# Fitting a nanobody to a HEPN domain

How can a binder cover exposed hydrophobic side chains when acids and bases lie right beside them? That is the problem posed by this largely helical site on a HEPN domain-containing protein from Cytophagales, where a charge that suits one residue may repel its neighbor.

Target sequence: MSGNVYTYMLLAEECLRDARYLLQNESYRSATVRAYYAYFDAVRALLATKNISSKSHSSIKMLFGEHFVQTGIFERADAKDFHKLFLLRQNSDYDADEEITELDAQDAVETASEFILQVEAYLRQTNFVS

Starting nanobody: QVQLQESGGGLVQAGGSLRLSCAASGFTFSGTSMGWYRQAPGKEREFVAWIFKDGPIIYADSVKGRFTISRDNAKNTVYLQMNSLKPEDTAVYYCARIWMDIDYYFLYWGQGTQVTVSS

Modelled complex:
Amino acid sequence: MSGNVYTYMLLAEECLRDARYLLQNESYRSATVRAYYAYFDAVRALLATKNISSKSHSSIKMLFGEHFVQTGIFERADAKDFHKLFLLRQNSDYDADEEITELDAQDAVETASEFILQVEAYLRQTNFVS
Amino acid sequence: QVQLQESGGGLVQAGGSLRLSCAASGFTFSGTSMGWYRQAPGKEREFVAWIFKDGPIIYADSVKGRFTISRDNAKNTVYLQMNSLKPEDTAVYYCARIWMDIDYYFLYWGQGTQVTVSS
């Protein structure tokens, strides 16, 4: 049993729940940031199944690609989605004059939600969670 | 100032029960997800139980059916009722809450309370 897998999925779910609340309350910039971290923590849960951890965003992206996408466990589209969410987060952090639209925030939350469902299914299939 | 104070630990024989409490202060208790982790000597801290601020509860497989998490928002307290205790449950039990620093969510930990289950 890996306690880090549970913790990362817990944090991913906390972020996703907050992203939905922020979206409902028209806080689109904040919803997008929460959606990114929901995705990011779900990737960290996957890496924890292989006893891999990192705090670096670029390392996490590379390791996800190497261990879960190039192996065929997850699709290339999942790596592309991760990168898209990362760019949206960067824009909300560094380019405050650029507006985050409702459509951007809706897409970010849906993308993170769909990915978390895929990660939960994988973790259950491989007996890391029940 | 945020404070989490665990209590209720102690020595108990296998098959026995204990109820842990975590008194919380310094934050909006009802708006915060909380739970319990434990750490046995020489092992990593591991998840035990979690209650989300909006109500859902999850448990580690090793404690399902034996442990029950609950919260009392009026008393700013989260509880862990531990039944059918086994020597494998021997650990320091930590209360935990969601914490956000800028954009990052972390777990904030209490000091811990020792639970020792003798065979």
């Amino acid at each position: 049993m890996s306690g880090n897998v549970y913790t990362y999925m817990l944090l991913a779910e906390e972020c996703l729940r907050d992203a939905r609340y922020l979206l409902q309350n028209e806080s689109y910039r904040s919803a997008t940031v929460r959606a990114y971290y929901a995705y990011f923590d779900a990737v960290r849960a996957l890496l924890a199944t292989k006893n891999i951890s990192s705090k670096s965003h670029s390392s996490i992206k590379m390791l996800f690609g190497e261990h879960f996408v190039q192996t065929g466990i997850f699709e290339r589209a999942d790596a592309k989605d991760f990168h898209k969410l990362f760019l949206l987060r960067q824009n909300s952090d560094y380019d405050a004059d650029e507006e985050i639209t409702e459509l951007d925030a809706q897409d970010a939350v849906e993308t993170a939600s769909e990915f978390i469902l895929q990660v939960e299914a994988y973790l259950r299939q491989t007996n890391f969670v029940s | 100032q945020v404070q989490l104070q665990e209590s209720g630990g102690g020595l108990v024989q296998a098959g026995g029960s204990l109820r842990l409490s975590c008194a919380a202060s310094g934050f909006t208790f009802s708006g915060t997800s909380m739970g319990w982790y434990r750490q046995a000597p020489g092992k990593e801290r591991e998840f035990v139980a979690w209650i989300f601020k909006d109500g859902p509860i999850i448990y580690a497989d090793s404690v399902k059916g034996r442990f029950t998490i609950s919260r009392d928002n009026a008393k700013n307290t989260v509880y862990l009722q531990m039944n059918s205790l086994k020597p494998e449950d021997t650990a320091v039990y930590y209360c935990a809450r969601i914490w956000m620093d800028i954009d990052y969510y972390f777990l904030y930990w209490g000091q811990g309370t020792q639970v020792t289950v003798s065979s």

Numbering is sequential along each chain, not by an antibody scheme. Initially, the binder's CDR1 and CDR2 loops face the target helix carrying Leu10, Glu13, Glu14, Arg17 and Asp18, while CDR3 also reaches target Arg34 and Tyr37.

All structures and binding effects here are computed, and none has been tested experimentally. Each round modifies the reference, meaning the best design so far.

## Round 1

Q: What does P56R do in CDR2?

A: The variant is predicted to bind more weakly. Pro56 rests against target Arg17. Arg56 forms a salt bridge with target Glu13 but brings positive charge near Arg17, and that repulsion may outweigh the gain.

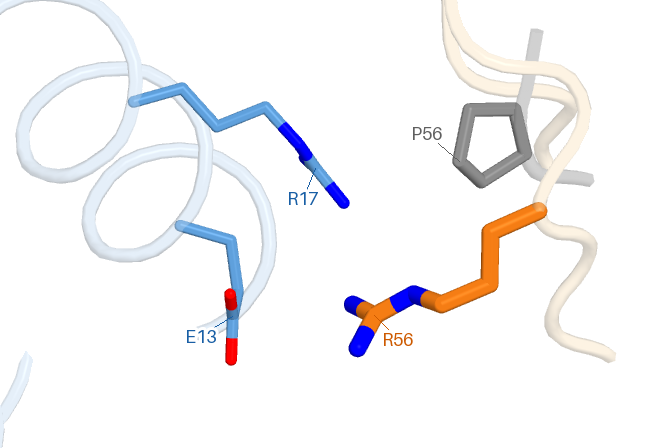
P56R beside target Glu13 and Arg17, with the old side chain gray, the new one orange and target residues blue. The close-ups each come from a single predicted structure, whose polar contacts are dashed; only those that persist from model to model count as bonds in the text.

## Round 2

Q: How does Y104L in CDR3 fare?

A: It is predicted to bind more tightly and becomes the reference. Leu104 keeps the tyrosine's contact with target Tyr37 and adds target Phe40, suggesting that the smaller, branched side chain fits this aromatic patch better.

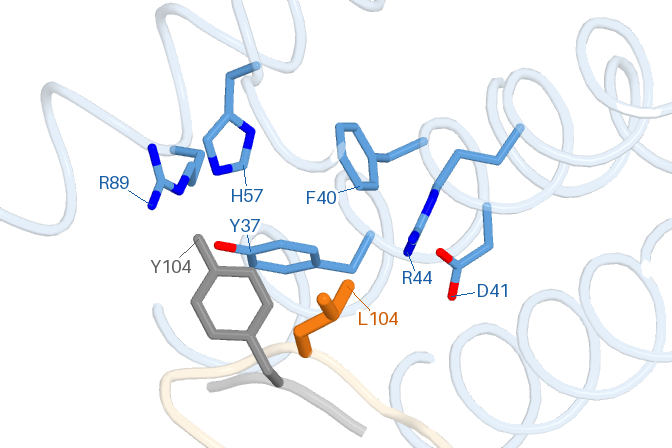
Y104L near target Tyr37 and Phe40.

## Round 3

Q: What follows from P56R+F106Y?

A: Predicted binding is far weaker. In the reference, Pro56 lies against target Arg17 and CDR3's Phe106 grazes target Leu11. The variant cannot be placed reliably, so its contacts offer no explanation.

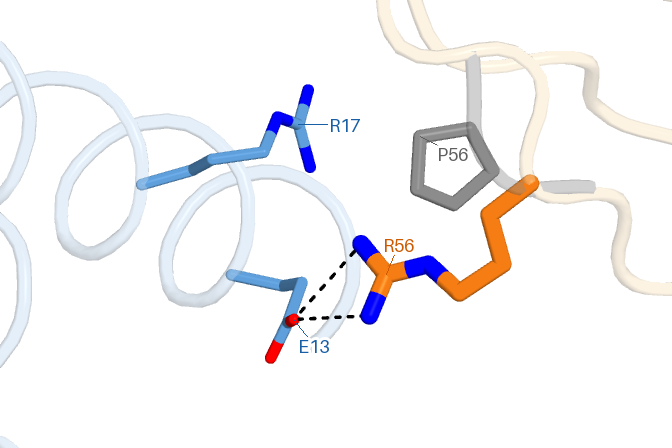
P56R near target Glu13 and Arg17.

## Round 4

Q: What about D103E+F106Y, both in CDR3?

A: This pair is predicted to bind more weakly. Glu103 trades the aspartate's salt bridge to target Arg34 for one to Arg89 and hydrogen-bonds to target Tyr37, but approaches the target's negative Asp93. Tyr106 has no lasting contact. Either change could be responsible.

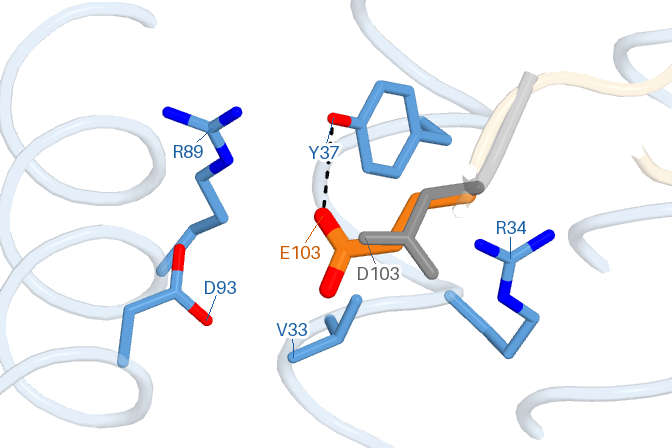
D103E among target Arg34, Tyr37, Arg89 and Asp93.

## Round 5

Q: How does S33R+W50V+D54Y, spanning CDR1 and CDR2, turn out?

A: The design is predicted to bind far more weakly, with no dependable placement. Previously, Ser33 and Trp50 hydrogen-bond to target Glu14, Trp50 covers target Leu10, and Asp54 pairs with target Arg17. Disturbing these together plausibly undermines the grip on this helix.

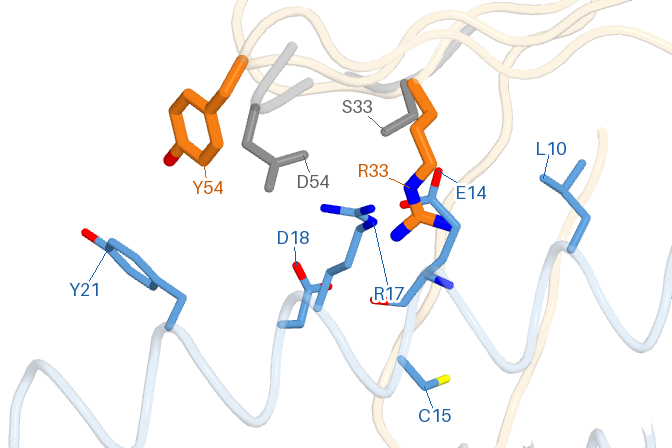
D54Y and S33R, overlaid on the earlier design's pose, near target Leu10, Glu14 and Arg17.

## Round 6

Q: What happens with D103N+F106V?

A: Much weaker binding is predicted. Neutral Asn103 loses the salt bridge and backbone hydrogen bond to target Arg34, and Val106 finds no stable partner. The binder shifts, losing some packing on target Leu10 and Leu11. Asp103 may be an anchor, though its effect is not isolated.

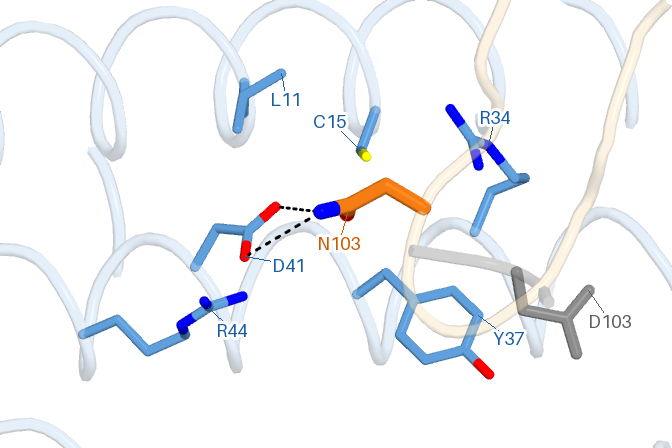
D103N near target Cys15, Arg34 and Tyr37.

## Round 7

Q: Where does F52W+D103E lead?

A: The variant is predicted to bind more weakly. In CDR2, Trp52 covers target Leu10, Glu13, Glu14 and Arg17, just as Phe52 does. Glu103 again swaps its salt bridge to target Arg89, near Asp93. Elsewhere, binder Lys53 gains target Glu14 while binder Leu107 loses target Leu11, leaving no clear cause.

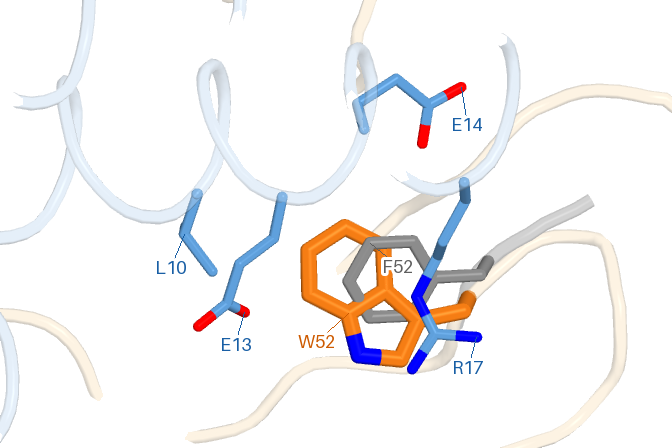
F52W against target Leu10, Glu13, Glu14 and Arg17.

## Round 8

Q: What does W99Q+M100K+L104E do in CDR3?

A: This design is predicted to bind more tightly and is the new reference. Neither Gln99 nor Lys100 holds a contact, and Glu104 keeps target Tyr37 but gives up Phe40. Binder Phe47 gains packing on target Leu10, and binder Lys53 a salt bridge to target Glu14, while other packing is lost. No single change can be credited.

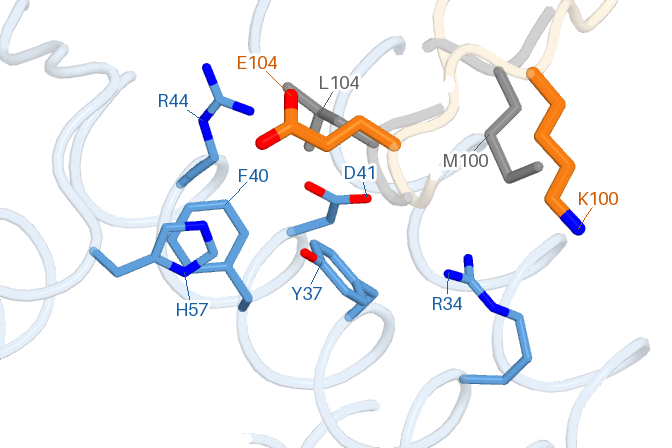
L104E and M100K with target Arg34, Tyr37, Phe40 and Arg44.

## Round 9

Q: How does P56R+D101E+D103E compare?

A: It is predicted to bind far more weakly. Arg56 again sits near the like charge of target Arg17, and position 101 stays unengaged. Glu103 reaches target Arg89 but loses the backbone hydrogen bond to Arg34, while binder Tyr105 loses packing on target Asp18 and Arg34. These costs may add up.

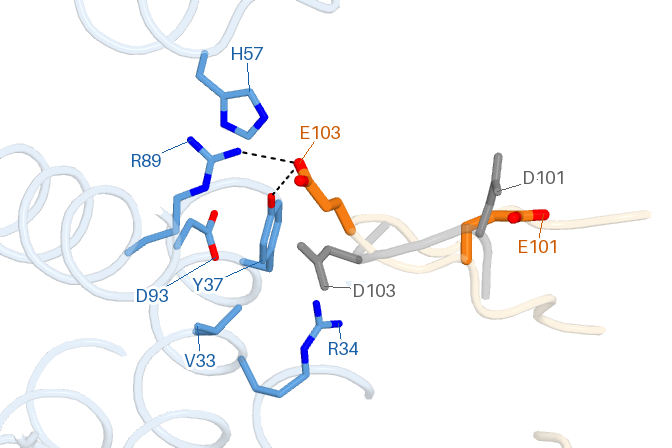
D103E and D101E with target Arg34, Tyr37, Arg89 and Asp93.

## Round 10

Q: And D103E alone?

A: Predicted binding is about the same, so the reference stands. Glu103 keeps the backbone bond to target Arg34, adding a hydrogen bond to target Tyr37 and a salt bridge to Arg89. Both acids lie near target Asp93. The contacts do not explain why the additions bring no benefit.

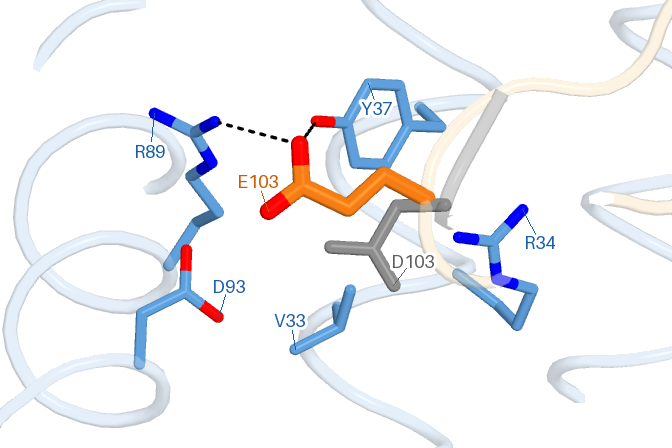
D103E beside target Arg34, Tyr37, Arg89 and Asp93.

## Round 11

Q: What comes of P56L?

A: The variant is predicted to bind about equally well and is not kept. Leucine, like proline, rests on target Arg17, suggesting that either nonpolar side chain serves here.

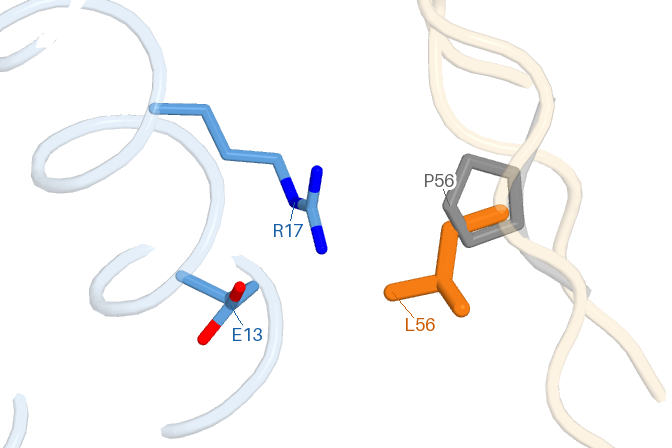
P56L near target Glu13 and Arg17.

## Round 12

Q: What is the effect of S33R+F106Y?

A: Far weaker binding is predicted, and no trustworthy pose emerges. Small Ser33 hydrogen-bonds to target Glu14, whereas Phe106 only brushes target Leu11. Arginine may be too bulky despite its complementary charge, consistent with round 5, but it is never tested alone.

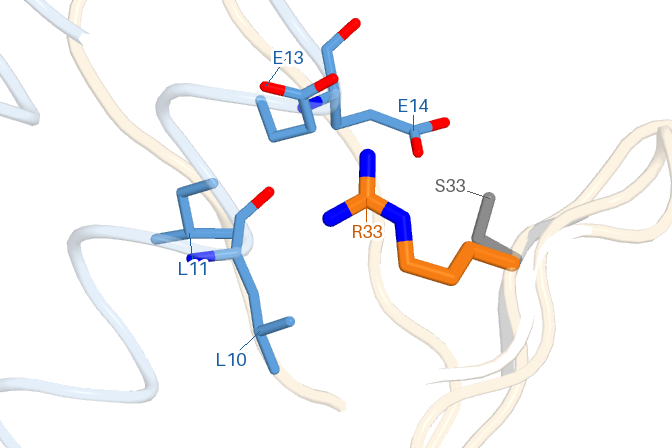
S33R, overlaid on the earlier design's pose, near target Leu10 and Glu14.

## Round 13

Q: How does P56E+I98Y fare?

A: The pair is predicted to bind far more weakly. Pro56 normally meets target Arg17, and CDR3's Ile98 meets target Glu14. Tyrosine might crowd that helix, but the variant's position is too uncertain to tell.

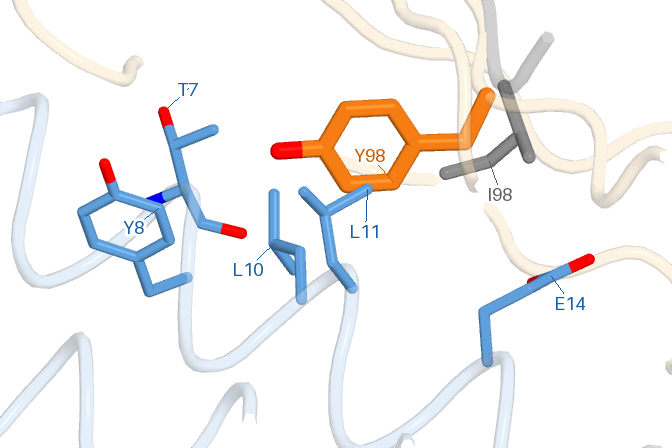
I98Y, overlaid on the earlier design's pose, near target Leu10, Leu11 and Glu14.

## Round 14

Q: What does F52W+D103E do on the current reference?

A: Now it is predicted to bind more tightly, and both changes are kept. Trp52 restores packing on target Glu14, which Phe52 loses in round 8, and Glu103 reaches target Arg89. Binder Ile98 also gains target Leu11. Since D103E alone is neutral, Trp52 appears to make the difference, possibly in cooperation with Glu103.

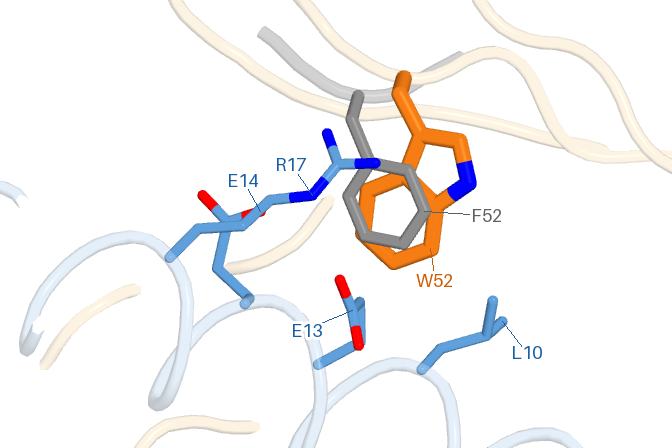
F52W beside target Leu10, Glu13, Glu14 and Arg17.

## Round 15

Q: What about P56D+K100N?

A: This variant is predicted to bind more weakly. Asp56 gains a salt bridge to target Arg17. However, Lys100 by now pairs with target Glu14 and Asp18, and Asn100 holds neither, which probably costs more.

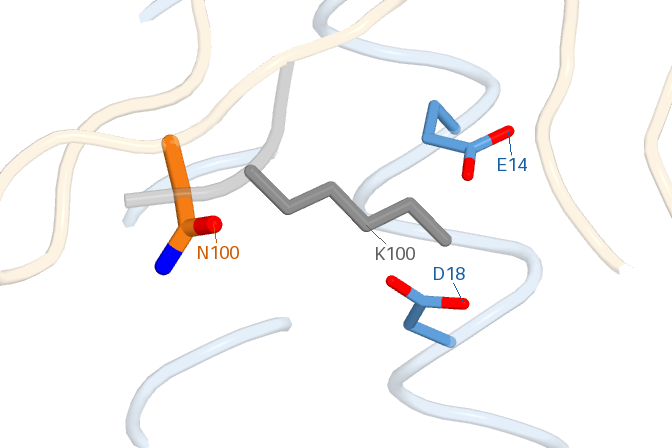
K100N near target Glu14 and Asp18.

## Round 16

Q: What follows from E103M+E104S+Y105H?

A: The design is predicted to bind much more weakly. Met103 and Ser104 forfeit salt bridges to target Arg89 and Arg44, respectively. His105 loses the tyrosine's hydrogen bond to target Asp18 and turns toward Leu11 and Asp41. Lost charge pairing is a likely contributor.

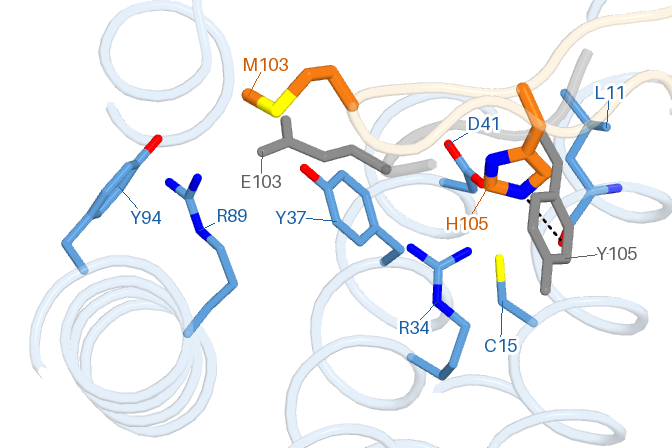
Y105H and E103M with target Leu11, Tyr37, Asp41 and Arg89.

## What this target wants

The best design, from round 14, carries F52W+W99Q+M100K+D103E+Y104E and is predicted to bind far more tightly than the start.

Final sequence: QVQLQESGGGLVQAGGSLRLSCAASGFTFSGTSMGWYRQAPGKEREFVAWIWKDGPIIYADSVKGRFTISRDNAKNTVYLQMNSLKPEDTAVYYCARIQKDIEEYFLYWGQGTQVTVSS

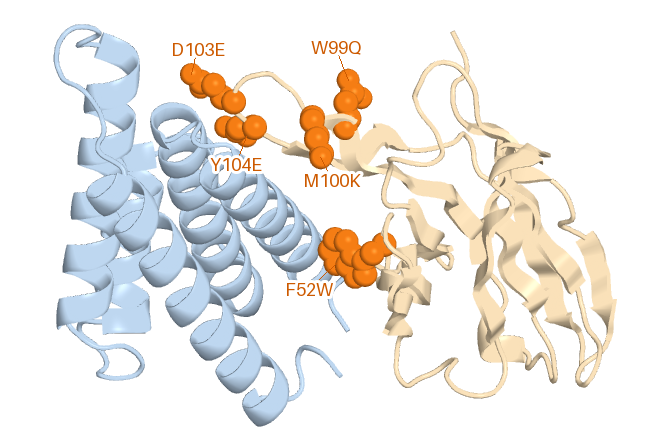
The final complex, with the target pale blue, the binder pale orange and side chains that differ from the start as orange spheres.

The predictions favor aromatic cover around target Leu10, supplied by binder Phe47, Trp50 and Trp52, bordered by matched charges. Binder Lys53 and Lys100 meet target Glu14 and Asp18, while binder Asp54, Glu103 and Glu104 meet target Arg17, Arg89 and Arg44, respectively. They also favor keeping the binder's small, polar Ser33, aliphatic Ile98 and hydrogen-bonding Tyr105.

In the binder, they disfavor arginine at 56 and, on the evidence of combined changes only, bulkier residues at 33 or 98 and loss of charge at 100 or 103. Context matters too: the same changes at 52 and 103 weaken or strengthen predicted binding depending on the rest of CDR3.